Nanobody design against a Sporolactobacillus DUF771 protein

The target is a DUF771 domain-containing protein from Sporolactobacillus, possibly a single domain of it.

Target sequence: MPDVQVIVDNQFLAQEVDKVIGQRLSDMGVGTYWTMQRLEYETGHKRDWIKDHILSDPALFREPRPIAKIVKGQWLFRAKGMSEHLDKLFDQL

Starting nanobody, numbered sequentially along the chain: QVQLVESGGGLVRTGGSLRLSCAASGSVSNIIAMKWYRQAPGLQREWIATITRKGGTDYASSVEGRFTGSRENEETVYLYLNNLEPEDTAVYYCEVQLFDEPRFYWGQGTQVTVSS

In silico complex, binder last:
Amino acid sequence: MPDVQVIVDNQFLAQEVDKVIGQRLSDMGVGTYWTMQRLEYETGHKRDWIKDHILSDPALFREPRPIAKIVKGQWLFRAKGMSEHLDKLFDQL
Amino acid sequence: QVQLVESGGGLVRTGGSLRLSCAASGSVSNIIAMKWYRQAPGLQREWIATITRKGGTDYASSVEGRFTGSRENEETVYLYLNNLEPEDTAVYYCEVQLFDEPRFYWGQGTQVTVSS
Repeated sequence: MPDVQVIVDNQFLAQEVDKVIGQRLSDMGVGTYWTMQRLEYETGHKRDWIKDHILSDPALFREPRPIAKIVKGQWLFRAKGMSEHLDKLFDQL
Repeated sequence: QVQLVESGGGLVRTGGSLRLSCAASGSVSNIIAMKWYRQAPGLQREWIATITRKGGTDYASSVEGRFTGSRENEETVYLYLNNLEPEDTAVYYCEVQLFDEPRFYWGQGTQVTVSS
């Protein structure tokens, strides 16, 4: 087979690596907020279940510092607030 | 793609009551929460209530016990304003948050005026 040569833009590659690292750290719960993926992991349930059983609680949206909101098309959750909320839900099972 | 219509405002005496409504139309099956805000002249907009898709409610301390929110259906929520005081005079706004869309939608507002 003829050789295929891929030309890689080093600046583009560095930007893509930074995106992947940032996403993985957020998914692992490093930092101040969780993504929907982390919440799925912590609850063991998919997005639609979370919509119906977690995001049904109006306290998550209390202003001026909501625990849950959408930023740039992505659900974000304050890590501490959501963790405490999940603990309360677990205590009521 | 969501339009909101607030209604039910008006002029009422101190101690009176009103029922506000917020009706959403368009792509409404994706609504996760409907919120009420108010803005008095010269003041910042103030959050006062949240009604979630499943009918759960939460209130600001300034109105708790006097105002009651309820969900009529997927498209319509009410806010019952009881024991109104002149300080409740404001334009009341409804905001809708969708589950799968980053946009918030706002209505034009409905005026509530409470006379002494």

All structures and binding changes described here are computational predictions, not experimental observations.

The first candidate carries I32L in CDR1 and G56R in CDR2, and ranks far worse than the starting design, which remains the template. Binder Leu32 keeps the isoleucine's contacts with target Leu55 and Trp75 and also reaches Phe61, while binder Arg56 forms a salt bridge with target Asp57. However, binder Lys35 loses its hydrogen bond to the backbone of target Phe61, and binder Thr52 loses contact with that residue. The differently branched leucine may disturb the fit there.

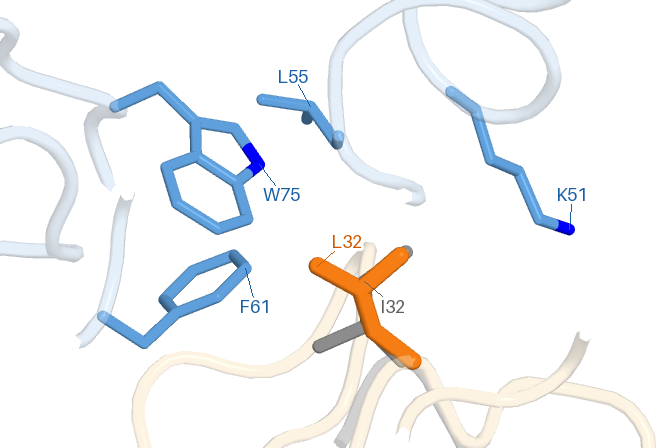
I32L beside target Lys51, Leu55, Phe61 and Trp75, with the old side chain gray, the new one orange and target residues blue. The close-ups each come from a single predicted structure, whose polar contacts are dashed; some don't hold up in repeat predictions, and the text doesn't count them.

With K54H and T57I, both in CDR2, the design ranks worse. Binder His54 lies against target Asp52 and Ser56 as the lysine did, and Ile57, like the threonine, only grazes target Pro58. Binder Asn30 gains a hydrogen bond to target Lys51, but binder Lys35 again loses its bond to the target backbone, which may matter more. The template stays.

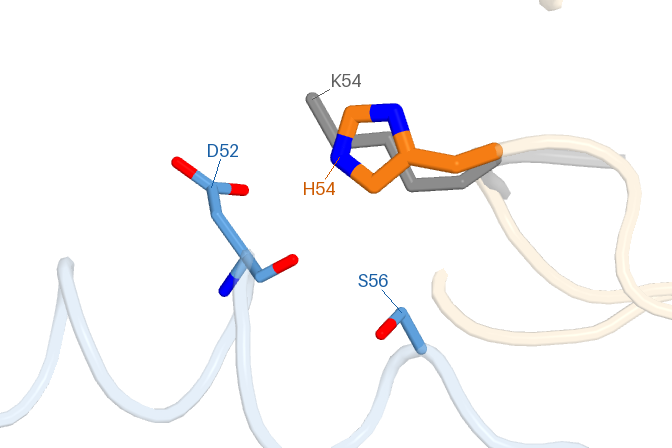
K54H with target Asp52 and Ser56.

Combining K35R, D58M, Q97W and F99Q gives a candidate that ranks far worse, with no reliable binding pose. In the template, binder Phe99 of CDR3 nestles among target Met36, Arg47, Lys51, Leu55 and Trp75, a largely nonpolar setting that glutamine probably fills poorly. Methionine cannot keep binder Asp58's salt bridge to target Arg62, arginine changes the reach of binder Lys35 toward target Glu63, and tryptophan adds bulk near target Ile70. Any of these could contribute.

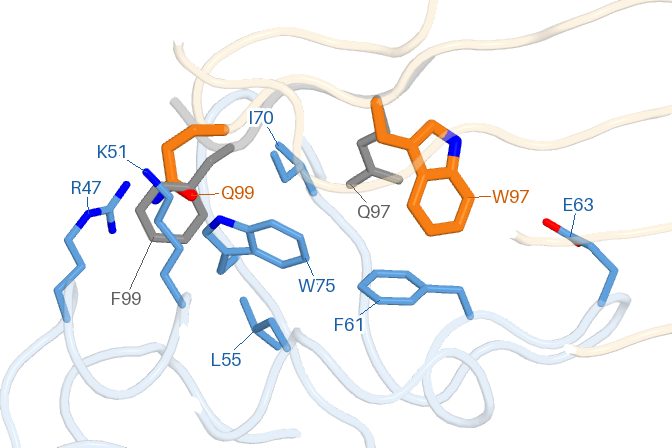
F99Q and Q97W, overlaid on the earlier design's pose, near target Lys51, Ile70 and Trp75.

D58S, F99N, E101D and P102E together also rank far worse, and the model cannot place the nanobody with confidence. The binder again gives up the Phe99 ring and the Asp58 charge. It also loses the ring of Pro102, which rests on target Gly73 and may stiffen CDR3, while its Glu101 had only a marginal contact to lose.

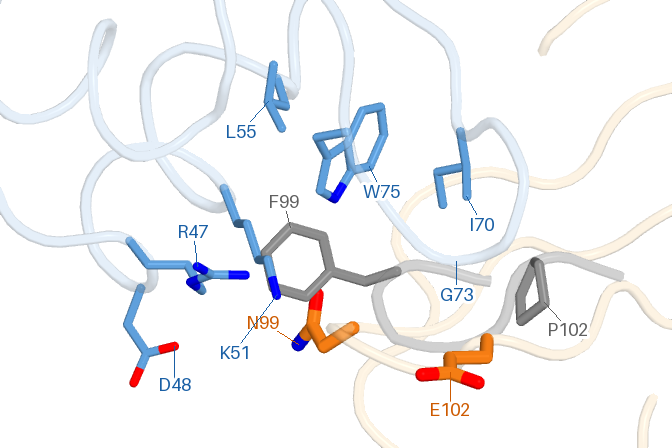
F99N and P102E near target Lys51, Gly73 and Trp75.

The CDR2 pair T52A and D58N ranks far worse and yields no dependable pose. Binder Thr52 hydrogen-bonds to the backbone of target Ser56 and fits against Pro58 and Phe61, and alanine has no hydroxyl for that bond. Asparagine keeps the shape of binder Asp58 but not its charge. Binder Phe99 is untouched, so its ring alone appears insufficient to hold the complex.

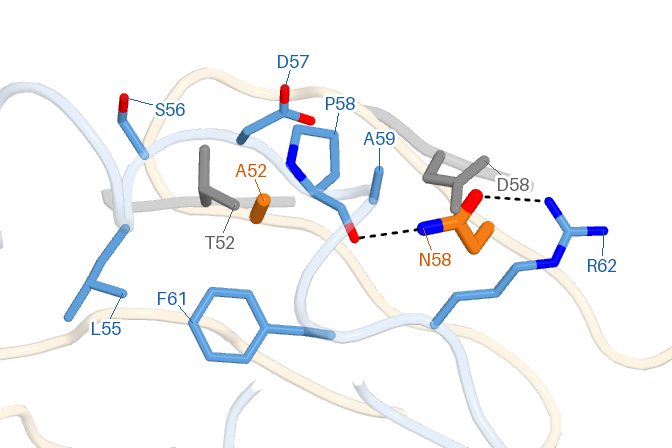
T52A and D58N by target Ser56, Pro58, Phe61 and Arg62.

N30D with K54S ranks about the same as the template. Binder Asp30 turns a slight contact with target Lys51 into a salt bridge. Binder Ser54 trades the lysine's packing on target Asp52 and Ser56 for a hydrogen bond to the Ser56 backbone. The changes may cancel, or each may be worth little, and neither is kept.

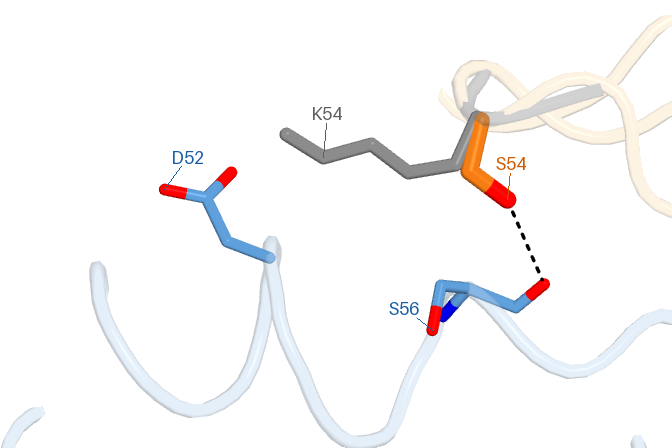
K54S next to target Asp52 and Ser56.

A candidate with I32A and T57V ranks far worse, and its placement is uncertain. Alanine is too short to cover target Leu55 and Trp75 as binder Ile32 does. Binder Thr57 has little contact with the target and valine is close to it in size, so the lost hydrophobic packing is the likelier cause.

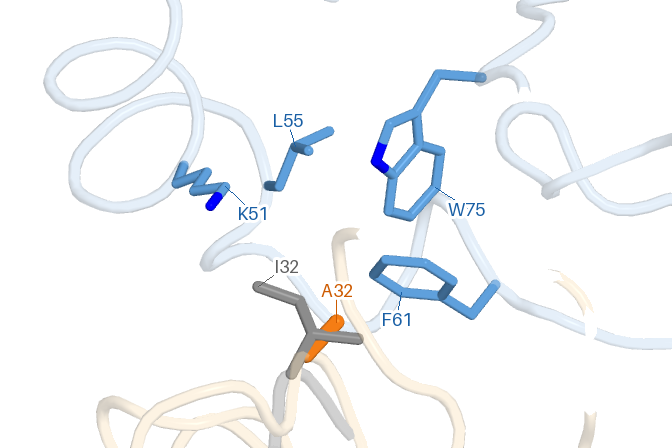
I32A facing target Leu55, Phe61 and Trp75.

K35Y, G56M, T57E and F99K rank far worse as a set, without a trustworthy pose. Tyrosine cannot reproduce the salt bridge from binder Lys35 to target Glu63. Lysine at binder position 99 replaces the ring with a positive charge beside target Arg47 and Lys51, where repulsion is plausible. The effects of the CDR2 mutations near target Pro58 cannot be separated out.

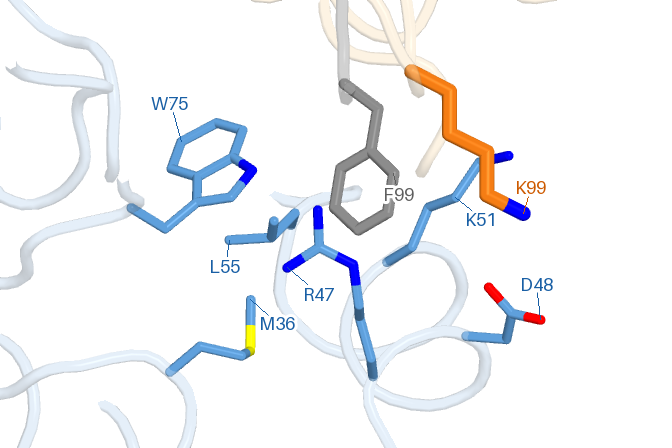
F99K, overlaid on the earlier design's pose, among target Arg47, Lys51, Leu55 and Trp75.

Introducing K35E and F99E likewise makes the design rank far worse, with no convincing complex. Binder Glu35 would face the like charge of target Glu63. Binder Glu99 might seem a match for target Arg47 and Lys51, but a carboxylate is a poor partner for the neighbouring Met36, Leu55 and Trp75.

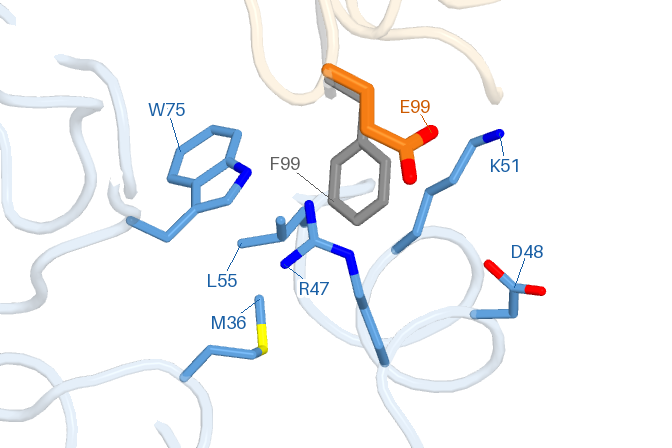
F99E, overlaid on the earlier design's pose, with target Met36, Arg47, Lys51 and Trp75.

D58Q plus F99Q ranks far worse, and the pose is again unresolved. Glutamine can hydrogen-bond, but it supplies neither a charge for target Arg62 nor a broad nonpolar face for target Leu55 and Trp75. Changing just these two binder positions is enough to unsettle the predicted complex.

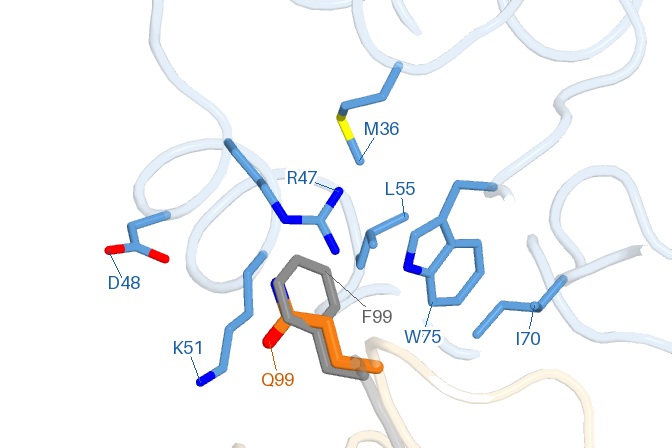
F99Q, overlaid on the earlier design's pose, beside target Lys51, Leu55 and Trp75.

The combination of T50N, Y59S, F99V and P102L ranks far worse and has no well-defined pose. Valine keeps binder position 99 hydrophobic but probably cannot span the space the phenylalanine occupies. The candidate also alters binder Thr50, which lies on target Pro58, binder Pro102 at target Gly73, and the peripheral binder Tyr59, so valine cannot be singled out.

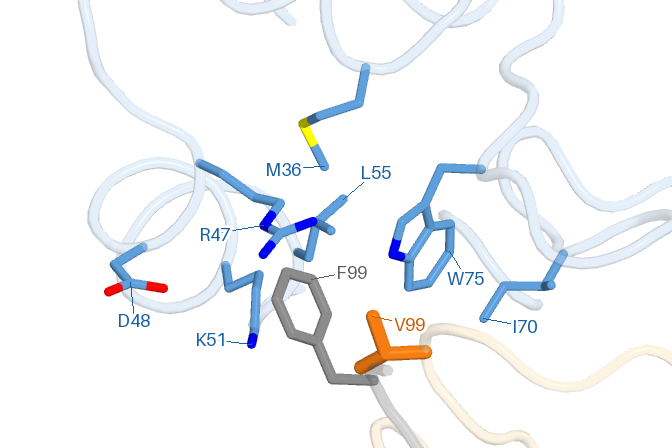
F99V near target Met36, Leu55 and Trp75.

G56R with D100N ranks better. Where glycine hardly met the target, binder Arg56 lies along target Asp57 and Pro58 and forms a salt bridge with Asp57. Binder Asn100 gives up the aspartate's salt bridge to target Arg47, but also removes a negative charge near target Asp48. Elsewhere, binder Lys35 gains packing on target Phe61, binder Phe99 adds a backbone hydrogen bond to target Arg47, and binder Pro102 reaches target Gln74. Since G56R also appeared in the first candidate, I32L now looks the likelier problem there. Both mutations go into the new template.

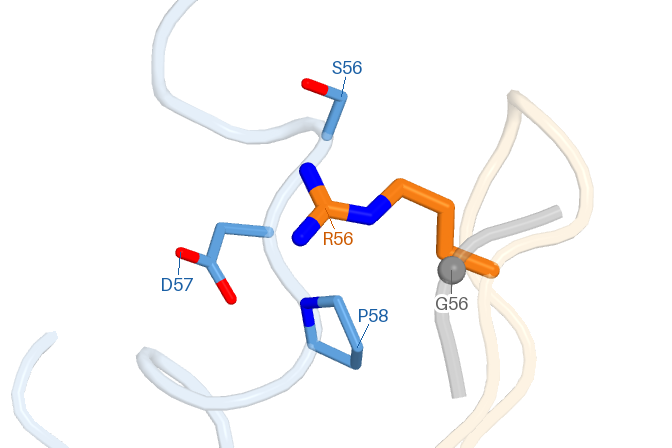
G56R alongside target Ser56, Asp57 and Pro58.

On this template, I32L, R56H, Y59L and F99W rank far worse and leave the binding mode undetermined. Histidine is shorter than binder Arg56 and mostly neutral, so it is unlikely to keep the salt bridge to target Asp57. Binder Tyr59 bonds to target Arg62 through its backbone, which leucine could in principle also do. Leu32 and the larger Trp99 reshape the binder side chains that share target Lys51, Leu55 and Trp75, and may fit poorly despite being hydrophobic.

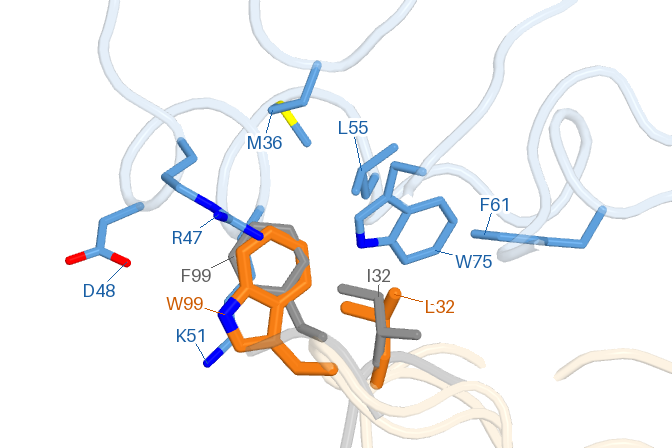
F99W and I32L around target Lys51, Leu55, Phe61 and Trp75.

Pairing I32A with D58E ranks far worse, and no pose is assigned with confidence. Glutamate keeps the charge of binder Asp58, though its extra length could shift the pairing with target Arg62. Alanine again strips packing from binder position 32, so this is not a clean test of glutamate.

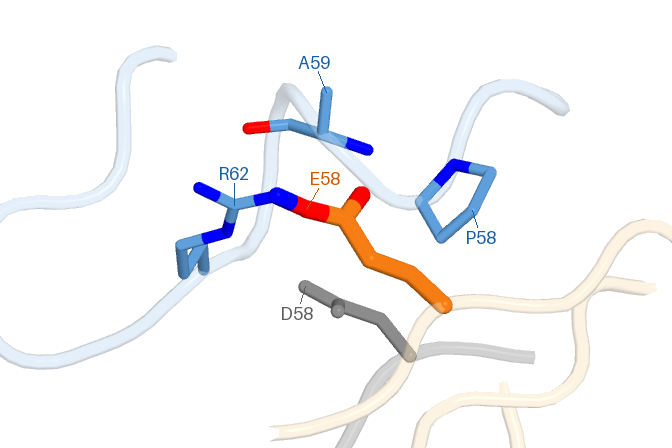
D58E by target Pro58, Ala59 and Arg62.

The candidate bearing I32V and D58P ranks far worse, also without a credible pose. Valine is only one carbon smaller than binder Ile32, but may cover target Lys51, Leu55 and Trp75 less fully. Proline is the more drastic change, removing the charge that pairs with target Arg62 and restricting the CDR2 backbone.

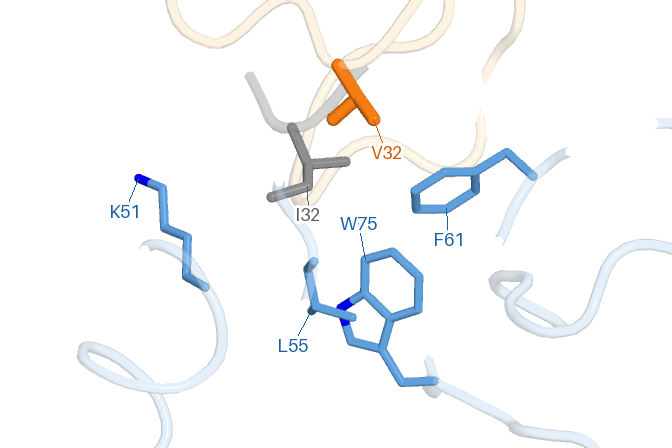
I32V with target Lys51, Leu55 and Trp75.

I32A and R53S rank far worse, although here the contacts can be read. Binder Ala32 retains target Trp75 but loses Lys51 and Leu55. Binder Ser53 makes no lasting contact, whereas the arginine lay against target Lys51, despite their like charges, and formed a salt bridge with Asp52. Binder Lys54 takes over that bridge, but binder Phe99 loses its packing on target Met36 and Arg47, and binder Gln97 leaves target Ile70. The loosening thus appears to spread into CDR3.

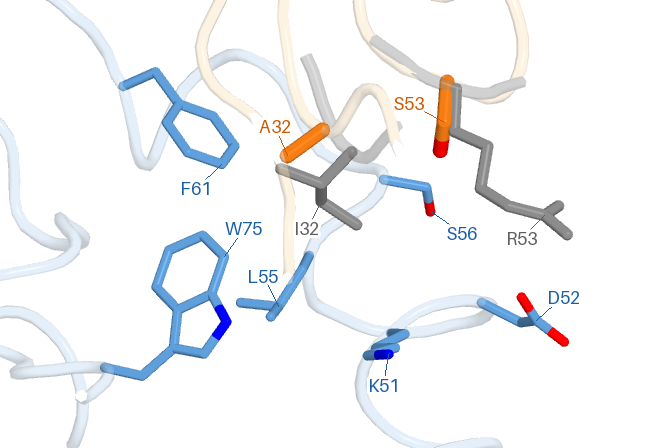
I32A and R53S near target Lys51, Asp52, Leu55 and Trp75.

With Y59W, L98Y, F99I and R103G, the design ranks far worse. Binder Trp59 keeps the backbone hydrogen bond to target Arg62, and binder positions 98 and 103 had little contact to begin with. The conspicuous change is at binder Ile99, which touches only target Lys51 and loses both the remaining packing and the backbone bonds to Arg47 and Trp75. Binder Gln97 and Pro102 also let go of target Ile70. An aliphatic side chain seems a poor substitute for the flat ring, and the template is unchanged.

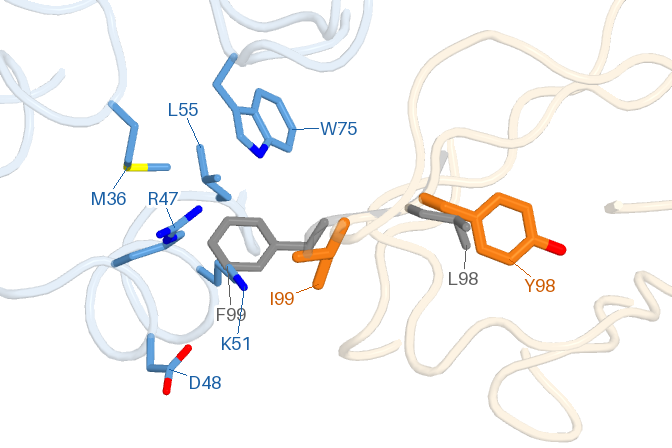
F99I and L98Y with target Met36, Arg47, Lys51 and Trp75.

M34W, T57V, L98S and F104I together rank far better. Binder Ile104 packs against target Ile70, which the phenylalanine only brushed. Binder Val57 and Ser98 remain marginal contacts, and Trp34, like the methionine, has no consistent contact with the target. Nearby, binder Ala33 and Thr50 gain packing on target Phe61, and binder Tyr37 on target Glu63. The mutations may help the loops settle, but the contacts do not fully explain so large a gain or show which is responsible. Tolerance of T57V here also points to I32A as the trouble in their earlier pairing. All four enter the template.

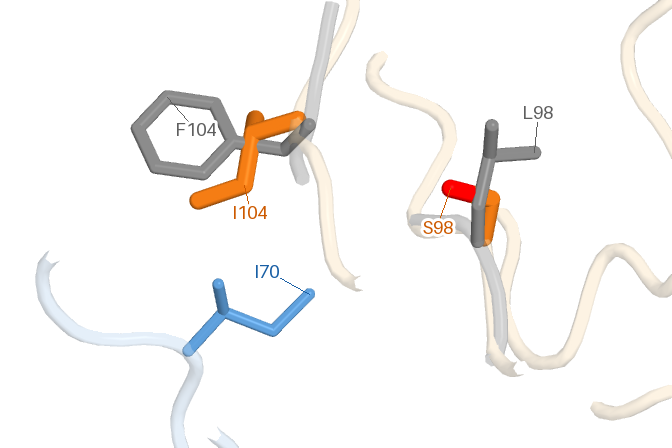
L98S and F104I near target Ile70.

R56A with N100D leaves the ranking essentially unchanged. Binder Ala56 still touches target Pro58 but loses the salt bridge to Asp57. Binder Asp100 keeps the asparagine's backbone hydrogen bond to target Arg47 while placing a like charge near target Asp48. In this background, neither the Asp57 bridge nor a neutral residue at binder position 100 appears essential. The template keeps Arg56 and Asn100.

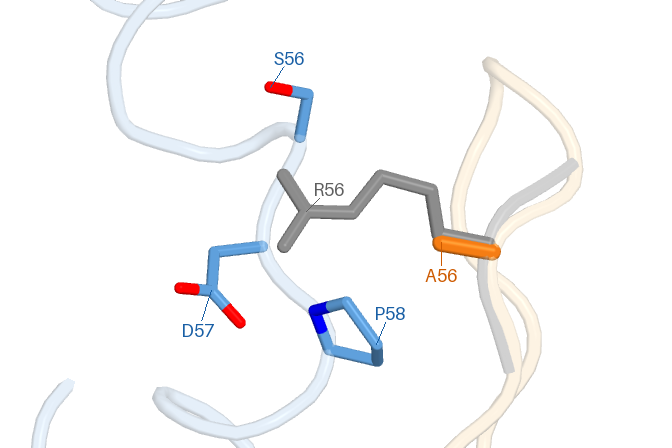
R56A beside target Ser56, Asp57 and Pro58.

The best design overall carries M34W, G56R, T57V, L98S, D100N and F104I. It ranks far better than the start, and its interface is predicted with confidence.

Final sequence: QVQLVESGGGLVRTGGSLRLSCAASGSVSNIIAWKWYRQAPGLQREWIATITRKGRVDYASSVEGRFTGSRENEETVYLYLNNLEPEDTAVYYCEVQSFNEPRIYWGQGTQVTVSS

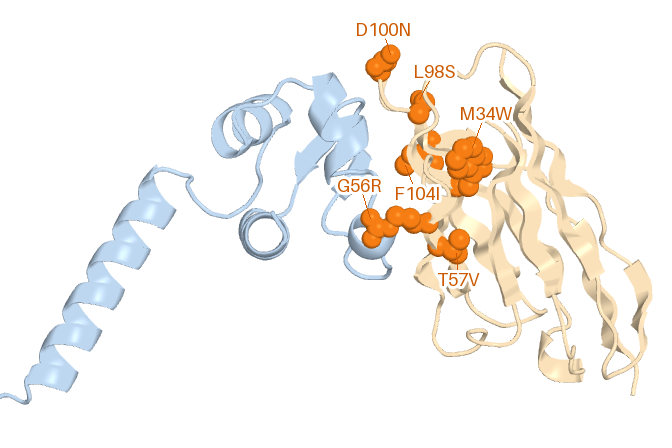
The final complex, with the target pale blue, the binder pale orange and side chains that differ from the start shown as orange spheres.

For this target, the predictions favor closely fitted hydrophobic side chains over target Leu55 and Trp75: phenylalanine at binder position 99, which also reaches target Met36, Arg47 and Lys51, and isoleucine at binder position 32. Every candidate that changes either ranks far worse, even with another hydrophobic residue. These changes always come with other mutations, so the evidence lies in their recurrence.

The predictions also favor keeping the polar contacts along target residues 52 to 63. Binder Lys35 pairs with target Glu63 and bonds to the Phe61 backbone, and binder Asp58 pairs with target Arg62. With less evidence, the same holds for the hydroxyl of binder Thr52 at the target Ser56 backbone and the charge of binder Arg53 at target Asp52. Binder Ala33 and Thr50 add compact packing on target Phe61, framework Tyr37 and Trp47 meet target Glu63, and binder Pro102 and Ile104 cover target Ile70.

There appears to be more latitude at binder positions 30, 54, 56, 57, 98 and 100, where an added salt bridge does not guarantee stronger predicted binding. The predictions favor exploring these and supporting positions such as 34 and 104, while avoiding smaller, bulkier or polar replacements for binder Ile32 and Phe99 and any loss of charge at binder Lys35 and Asp58.